# Fitting a minibinder to a bacterial nucleotidyltransferase

How does a small protein cover a surface that is oily in one place and charged in the next? Burying hydrophobic side chains pays, but any charge or backbone group stripped of water along the way needs a new partner. This site, on a nucleotidyltransferase from the Terrabacteria group, poses both problems to an 87-residue minibinder. Every structure and outcome here is a computer prediction, untested by experiment.

Target sequence: MDKQQSQDLIEQIKEFLKAIDAQEAILFGSRARGDAIETSDVDLIIIDDKFADIPFPRRLIFLSEHWNLSYFLEALPYTRKEFEKLAKTRGVINDAIKHGIRIKAA

Starting binder: PKSFLEFENEEEKYEEAEEWVEVLRESSDFSDEELEEILEILFTMIEAKENASAAERRKMMKRYFKRNGFNKEEIFIVKSLVKPLLL

Predicted structure:
């Protein structure tokens, strides 16, 4: 994946975050590592406290109603507190912090 | 508070998976058969964290998604639902 395609994806994710009024995401997985192919999924951690008291499947339904990019999304919608707890117990989440691409809607 | 099948007690993990499927029943157009399949894969993956290698767990997910009939939205929901069990 060339540099322009990666930057285009990041800008599309920023627009998605704005559309759902979310402040922050971390792009991780093959797209963040630079070894993605055209059909690779987009792996996102989405961090926002509006998810509090919303069951995880309902968060996913909300995202599915708003995701309009041509990529398959694999989403982890968490509150800040949930994300921080998982970062301590899950190596993949910790690795996303260190090597992922942080995206803010601004 | 519930946190993505993270409970130390295995009974609580299975109970959370059942609650997730009930949320889907109330909030989505999954058929009863599809909901039963989703519950089955969640139970399988909860058990597999203790009993199967990472390679075996990936193979289980590949077989699950080779089933035809899921649309794009359903694939997104199921992939993302299972993702916490693969972390």
């Amino acid at each position: 994946m060339d540099k322009q395609q990666s930057q285009d994806l990041i800008e599309q994710i920023k627009e998605f975050l704005k559309a759902i009024d979310a402040q922050e995401a971390i792009l991780f997985g093959s797209r963040a590592r630079g070894d993605a192919i055209e059909t690779s999924d987009v792996d996102l951690i989405i961090i926002d406290d509006k998810f509090a008291d919303i069951p995880f499947p309902r968060r996913l339904i909300f995202l599915s109603e708003h995701w309009n990019l041509s990529y398959f999304l694999e989403a982890l919608p968490y509150t800040r507190k949930e994300f921080e707890k998982l970062a301590k117990t899950r190596g993949v989440i910790n690795d996303a912090i260190k090597h992922g691409i942080r995206i803010k809607a601004a | 508070p519930k946190s993505f099948l993270e409970f130390e007690n295995e009974e609580e993990k299975y109970e959370e998976a059942e609650e997730w499927v009930e949320v889907l029943r109330e909030s989505s157009d999954f058929s009863d058969e599809e909901l039963e399949e989703i519950l089955e894969i969640l139970f399988t993956m909860i058990e597999a964290k203790e009993n199967a290698s990472a390679a075996e767990r990936r193979k289980m997910m590949k077989r699950y998604f080779k089933r035809n009939g899921f649309n794009k939205e359903e694939i997104f929901i199921v992939k993302s639902l299972v993702k916490p069990l693969l972390l």

The target offers a hydrophobic helical patch at Phe56, Pro57 and Leu60. Nearby runs a strand from Leu73 to Leu76, with the acids Asp41, Asp43 and Glu74 alongside. The binder approaches with its fourth helix, its first helix and both terminal loops. Each variant is built on the current lead and compared with it, beginning with the starting binder.

## Ile77→Leu and Ser80→Asn

How do Ile77→Leu and Ser80→Asn change binding? They are predicted to boost it. Both lie in the binder's fourth helix. Ser80 rests on target Leu60 and hydrogen-bonds to the backbone of Ala75. Asn80 keeps those contacts, adds a bond to the target's Leu73 backbone and packs against Glu74. An amide can both donate and accept hydrogen bonds, which suits an exposed strand. Leu77, like isoleucine, only grazes the target, so Asn80 is the likelier contributor, though neither is tested alone. This variant becomes the current lead.

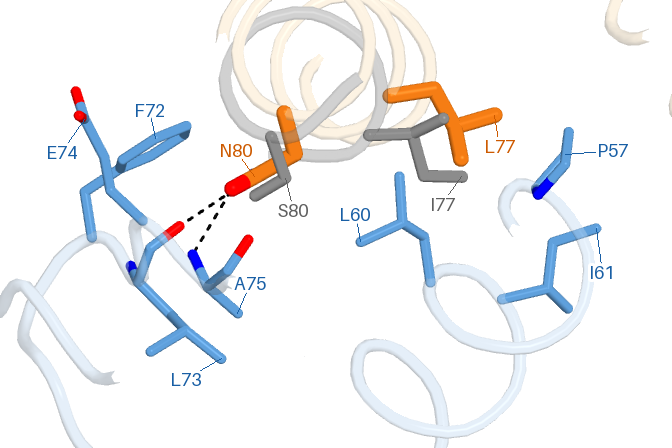
Ser80→Asn and Ile77→Leu near target Leu60, Leu73 and Ala75, with old side chains gray, new ones orange and target residues blue. Here and below, any dashes link polar atoms that lie close in one sampled model; the discussion ignores those that don't recur across predictions.

## Leu5→Met, Glu37→Asn, Glu74→Gln and Lys83→Arg

With these four substitutions, would you call the binder stronger or weaker? Neither; predicted binding is comparable. Arg83 keeps lysine's salt bridges to target Asp43 and Glu74, and adds contact with Phe28 and the Glu74 backbone. In the N-terminal loop, Met5 gives up leucine's contacts with target Glu82 and Arg90. Binder positions 37 and 74 have no lasting hold on the target either way. Gains and losses may cancel, and the lead stands.

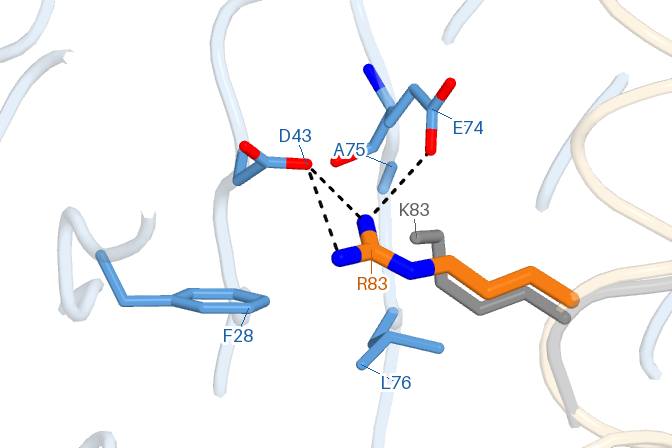
Lys83→Arg beside target Phe28, Asp43 and Glu74.

## Ser27→Phe

With Ser27→Phe, is binding tightened or loosened? Greatly loosened, according to the prediction. Ser27, in the first helix, lies just within reach of target Arg58 and Ile61. With phenylalanine there, the binder can no longer be placed reliably. A plausible inference is that this spot has too little room for a ring. Serine stays.

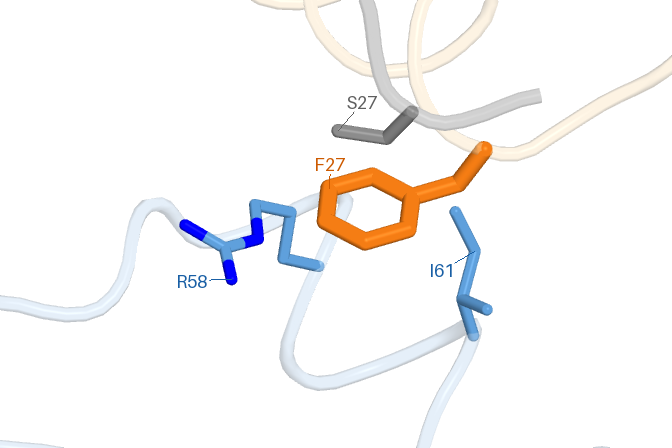
Ser27→Phe, laid onto the earlier design's pose, near target Arg58 and Ile61.

## Leu5→Lys, Lys79→Arg, Leu81→Arg and Lys83→Tyr

Would this combination make a stronger or a weaker candidate? A far weaker one is predicted, with no trustworthy binding arrangement. Arg81 puts a charge where leucine covers target Phe56, Pro57 and Leu60. Tyr83 removes the positive partner of target Asp43, and Lys5 replaces another hydrophobic contact, while Arg79 preserves its charge. Several of these changes could do harm, and none is kept.

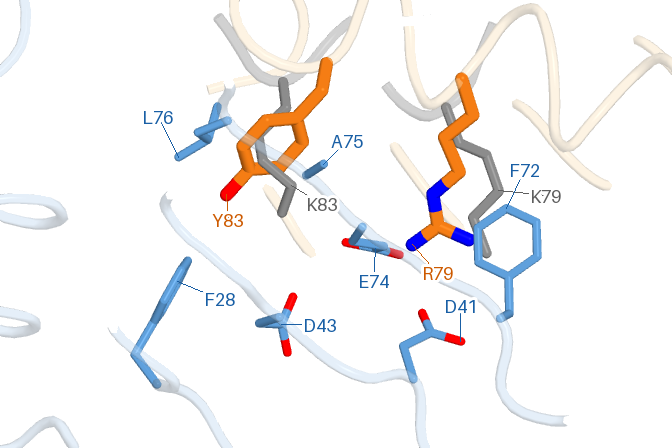
Lys83→Tyr and Lys79→Arg, laid onto the earlier design's pose, near target Asp41, Asp43 and Glu74.

## Phe76→Tyr

What does Phe76→Tyr do to binding? It boosts predicted binding. The fourth-helix ring still lies against target Leu60, Ser64, Phe72 and Leu73, but now it also hydrogen-bonds to the Leu60 backbone. Since this is the only substitution, the credit is its own. The likely reason is that the hydroxyl finds a partner without sacrificing the ring's packing. Tyr76 joins the current lead.

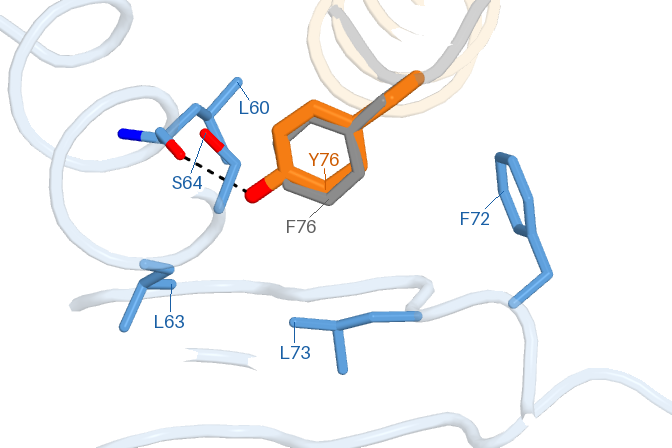
Phe76→Tyr among target Leu60, Ser64, Phe72 and Leu73.

## Val23→Leu, Tyr76→Arg, Asn80→Gln and Leu87→Trp

Is a binder with these four substitutions stronger or weaker? Much weaker in the model, which finds no dependable placement. Arg76 replaces a well-packed ring with a flexible charge, and Gln80 lengthens the side chain that bonds to the target strand. Leu23 adds bulk by target Pro55 and Pro57, as does Trp87 by Arg90 and Val92. Poor fit is plausible, but we cannot say where. The lead is unchanged.

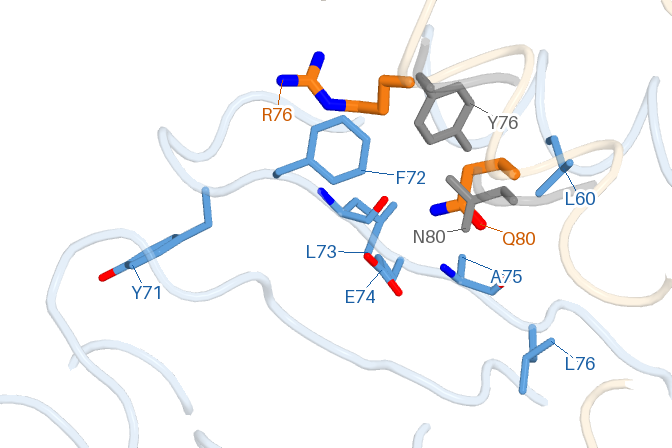
Asn80→Gln and Tyr76→Arg, laid onto the earlier design's pose, near target Leu60, Leu73 and Ala75.

## Ile75→Met, Tyr76→Leu, Leu77→Arg and Lys79→Tyr

Do these fourth-helix substitutions tighten or loosen binding? They loosen it sharply, by the look of the prediction, and the docking becomes uncertain. Leu76 lacks both ring and hydroxyl, while Tyr79 cannot replace lysine's salt bridges to target Asp41 and Glu74. Arg77 brings charge toward target Leu60 and Ile61, and Met75 alters a contact with Phe72. With the blame unresolved, all are dropped.

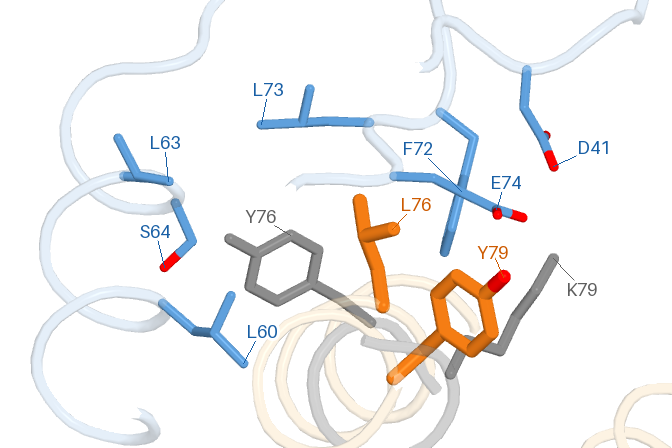
Tyr76→Leu and Lys79→Tyr, laid onto the earlier design's pose, near target Asp41, Leu60 and Glu74.

## Phe4→Arg, Glu6→His, Asn80→His and Lys83→Pro

Would this variant be a stronger or a weaker candidate? Far weaker, the model suggests, with no convincing complex. Pro83 removes the salt bridges to target Asp43 and Glu74 and may distort the helix. His80 exchanges the strand-bonding amide for a ring. In the loop, Arg4 replaces the ring touching target Phe56 and Tyr78, while position 6 has little contact to lose. The helix changes are natural suspects, but unproven. The lead holds.

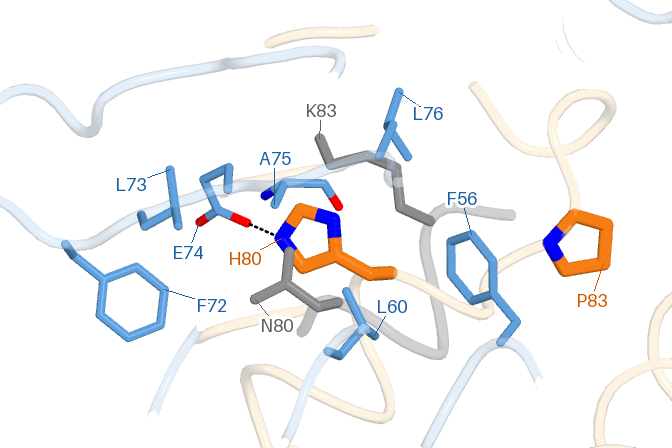
Asn80→His and Lys83→Pro near target Leu73, Glu74, Ala75 and Leu76.

## Leu5→Met, Glu6→Val, Lys79→Arg and Lys83→Arg

How does this set change binding? It is predicted to boost it. Both arginines retain the lysines' salt bridges, Arg79 to target Asp41 and Glu74, and Arg83 to Asp43 and Glu74. Arg83 also reaches target Phe28, and the binder's own Arg58 now pairs with target Asp41. Met5 shifts from target Tyr78, Glu82 and Leu86 to Phe56, while Val6 remains marginal.

Arginine's broad, flat charged group may suit clustered acids. Yet Met5 and Arg83 brought no net gain in different company, so the credit belongs to the combination. All four enter the current lead.

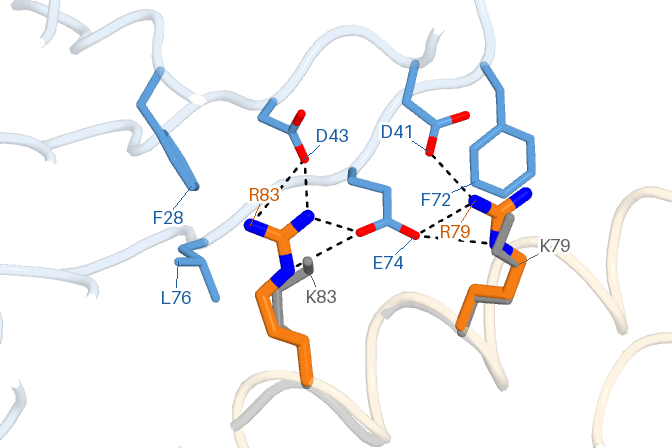
Lys83→Arg and Lys79→Arg beside target Phe28, Asp41, Asp43 and Glu74.

## Phe7→Ile, Leu24→Phe, Ile75→Val and Arg79→His

Would you call this binder stronger or weaker? Much weaker, as modelled. His79 hydrogen-bonds to target Glu74, but arginine's salt bridges are gone, as expected for a shorter, mostly neutral side chain. Phe24 adds contact with target Ile61, Val75 still meets Phe72, and Ile7 drifts clear. Elsewhere, binder Met5, Pro84 and Leu87 lose some packing. The missing charge is a reasonable explanation, though not an isolated one. The variant is set aside.

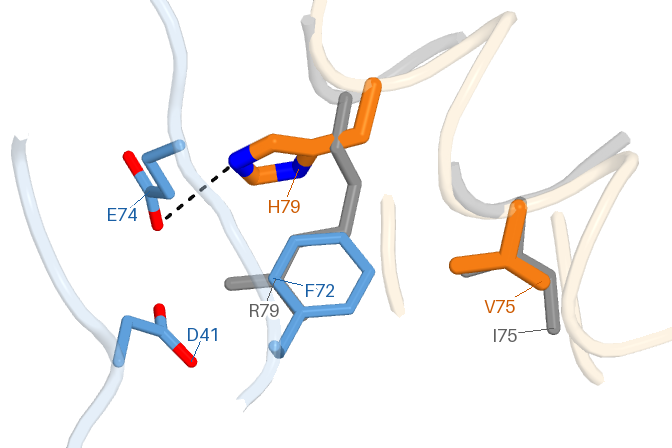
Arg79→His and Ile75→Val near target Asp41, Phe72 and Glu74.

## Pro84→Ala

Does Pro84→Ala tighten or loosen binding? Seemingly neither, in the prediction. Late in the fourth helix, alanine keeps proline's contact with target Phe56 but loses Leu76. Binder Met5 and Leu77 pick up a little packing, perhaps in compensation. Proline appears dispensable here, but remains in the lead.

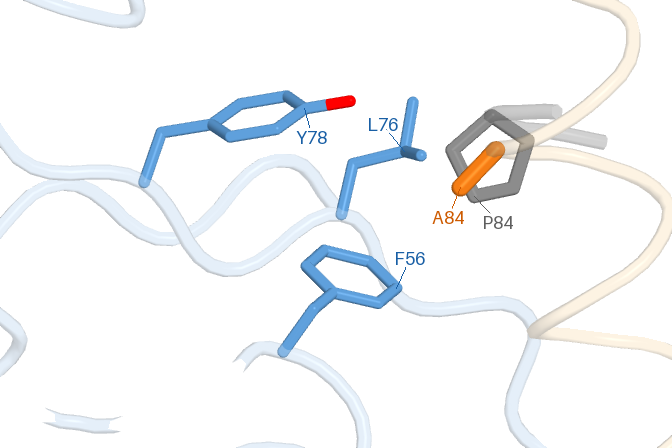
Pro84→Ala beside target Phe56 and Leu76.

## Phe7→Pro and Trp20→Asn

Would this pair make a stronger or a weaker candidate? Neither; it is predicted to be equivalent. In the first helix, Asn20 retains target Pro57 but loses tryptophan's contact with Phe56. Where Phe7 only brushes target Arg90, the backbone at Pro7 hydrogen-bonds to it. New contacts from binder Ser3, Val6 and Glu8 may offset the lost packing. Neither substitution is adopted.

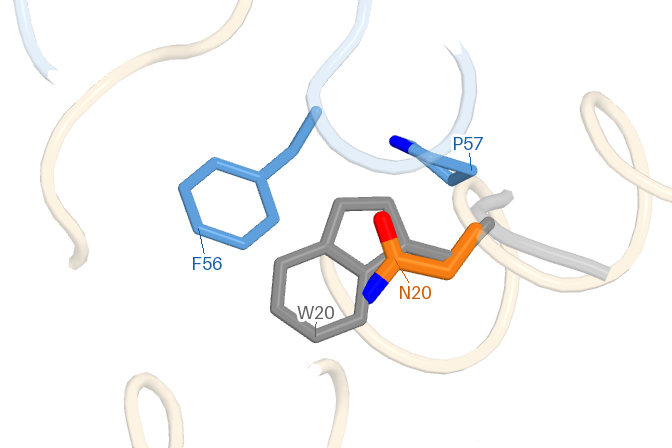
Trp20→Asn beside target Phe56 and Pro57.

## Trp20→Asn and Pro84→Ala

What happens to binding with Trp20→Asn and Pro84→Ala together? Predicted binding stays about as it is. Asn20 again loses target Phe56 and Ala84 loses Leu76, while binder Met5 and Leu87 settle against target Leu86. Tryptophan has now gone twice without a clear cost, which suggests that a large contacting residue need not be an essential one. The lead is retained.

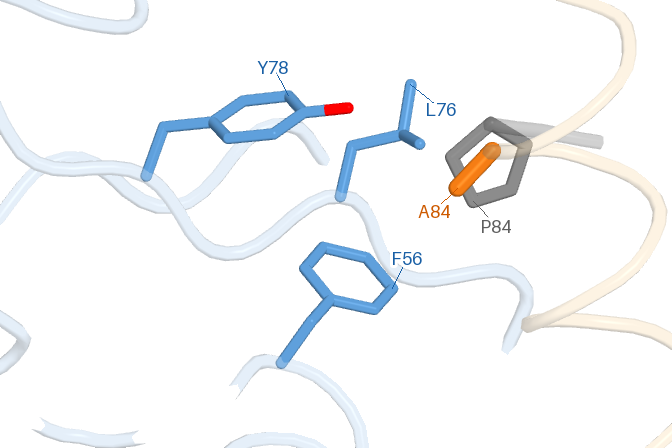
Pro84→Ala near target Phe56, Leu76 and Tyr78.

## Ile75→Tyr, Leu77→Gln, Arg79→Leu and Pro84→Ala

Is the result of these substitutions a stronger or weaker binder? Far weaker, by prediction. Leu79 touches target Glu74 but cannot form salt bridges, and Tyr75 loses Phe72. Gln77 hydrogen-bonds to target Ser64 and the Leu60 backbone, while binder Tyr76 leaves those same residues for Asp41. New hydrogen bonds, it seems, need not repay the disruption of existing contacts. Ala84 is tolerated alone, so suspicion falls on the other three. Nothing is carried forward.

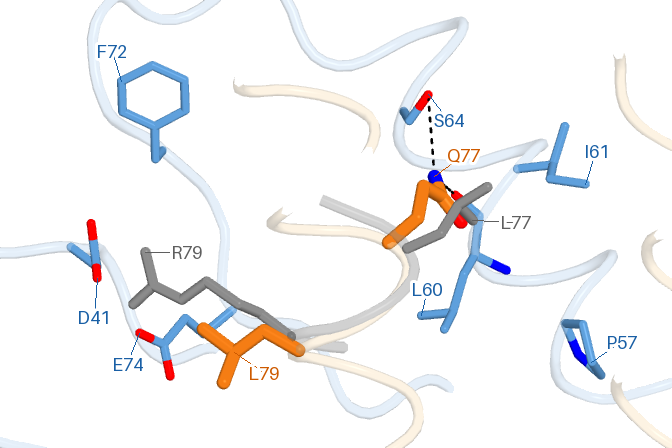
Leu77→Gln and Arg79→Leu near target Asp41, Leu60, Ser64 and Glu74.

## Val6→Phe and Ile75→Leu

With this pair, is binding tightened or loosened? Loosened, in the model's estimate. Phe6 packs against target Lys85 and Leu86, gaining contact over valine, and Leu75 keeps Phe72. However, binder Arg58 loses its salt bridge to target Asp41, and binder Leu87 loses Ile93. Those indirect losses may matter; the local contacts do not explain the decline. The lead stays.

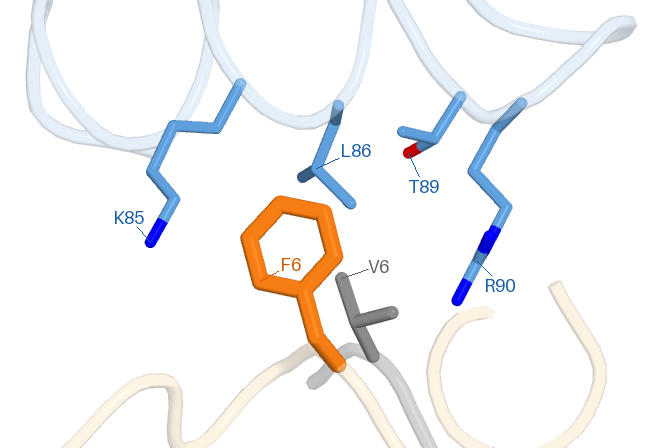
Val6→Phe near target Lys85, Leu86, Thr89 and Arg90.

## Phe7→Pro and Leu81→Met

Would this variant be a stronger or a weaker candidate? Neither; the two look equivalent in the model. Met81 keeps target Pro57 but loses Phe56 and Leu60, while binder Leu77 takes up contact with Leu60. Pro7 again forms a backbone bond to target Arg90. Hydrophobic neighbors may be able to share the work of covering this patch. The lead keeps Phe7 and Leu81.

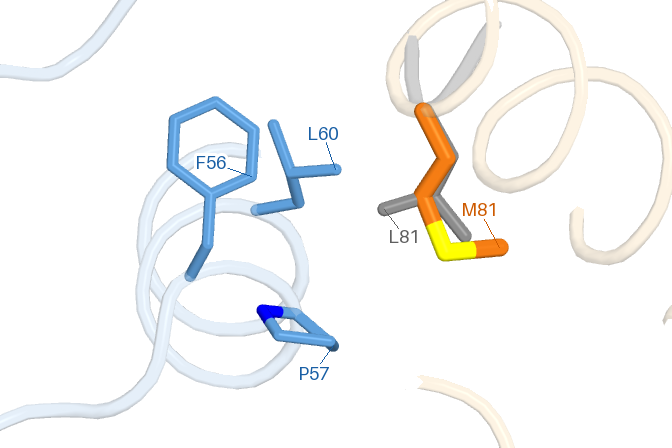
Leu81→Met beside target Phe56, Pro57 and Leu60.

## Phe4→Met

How does Phe4→Met affect binding? It is predicted to make little difference. Phenylalanine lies against target Tyr78, Glu82 and Leu86, whereas methionine makes no persistent contact. Neighboring Met5 picks up target Tyr78, suggesting an adaptable loop. Phe4 stays.

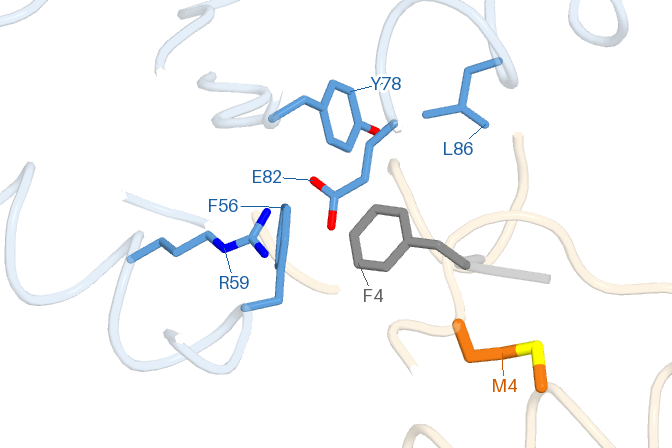
Phe4→Met near target Tyr78, Glu82 and Leu86.

## Glu26→Gln, Ser27→Lys, Pro84→Leu and Leu87→Trp

Do these substitutions give a stronger or weaker binder? A much weaker one is predicted, and its placement is unreliable. Ser27 hydrogen-bonds to target Arg58; Lys27 would bring a like charge there just as Gln26 removes a nearby negative one. Leu84 adds bulk by target Phe56 and Leu76, and Trp87 by Arg90, Val92 and Ile93. Repulsion and crowding are both plausible, and the set is rejected.

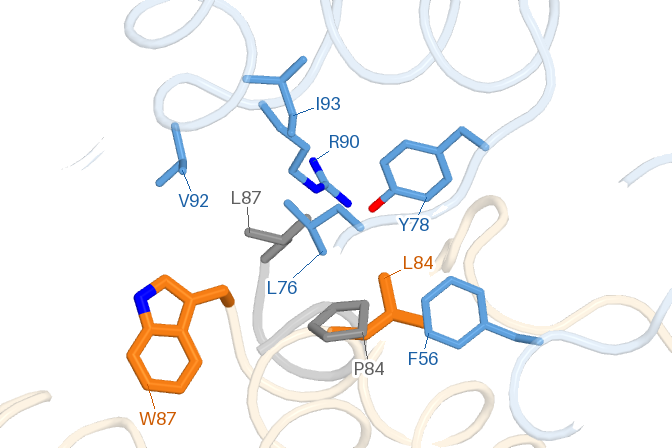
Leu87→Trp and Pro84→Leu, laid onto the earlier design's pose, near target Phe56, Leu76, Arg90 and Val92.

## What this target wants from a binder

The best design carries Leu5→Met, Glu6→Val, Phe76→Tyr, Ile77→Leu, Lys79→Arg, Ser80→Asn and Lys83→Arg. It is predicted to bind far better than the starting design, with a confidently modelled interface.

Final binder: PKSFMVFENEEEKYEEAEEWVEVLRESSDFSDEELEEILEILFTMIEAKENASAAERRKMMKRYFKRNGFNKEEIYLVRNLVRPLLL

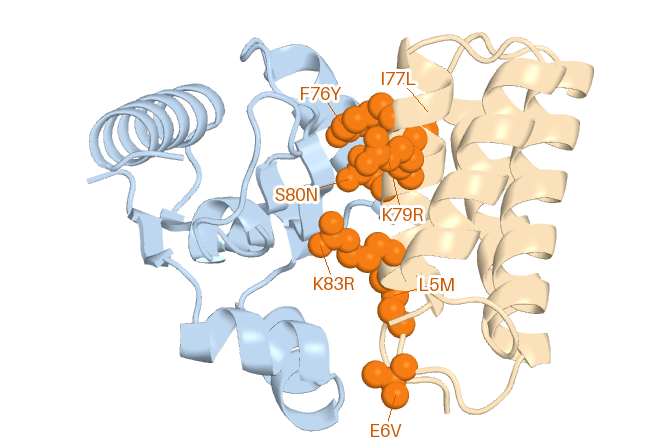
The final complex, with the target pale blue, the binder pale orange and side chains that differ from the start as orange spheres.

The predictions favor an interface built around the binder's fourth helix. Position 76 suits tyrosine, which packs while bonding to the target's Leu60 backbone. Position 80 suits asparagine, reaching the backbone of target Leu73 and Ala75. Positions 79 and 83 suit long positive side chains, arginine in the best design, facing target Asp41, Asp43 and Glu74. Around them, the favored designs keep hydrophobic residues at 75, 77, 81 and 87 and a small serine at 27. Positions 4, 7, 20 and 84 tolerate at least some change.

The predictions argue against a bulky ring at 27. They also caution against losing the charge at 79 or 83, driving charge into the hydrophobic patch, or enlarging 87, though those warnings come from combined substitutions. Throughout, they favor adding a well-matched polar partner while preserving the packing and salt bridges already in place.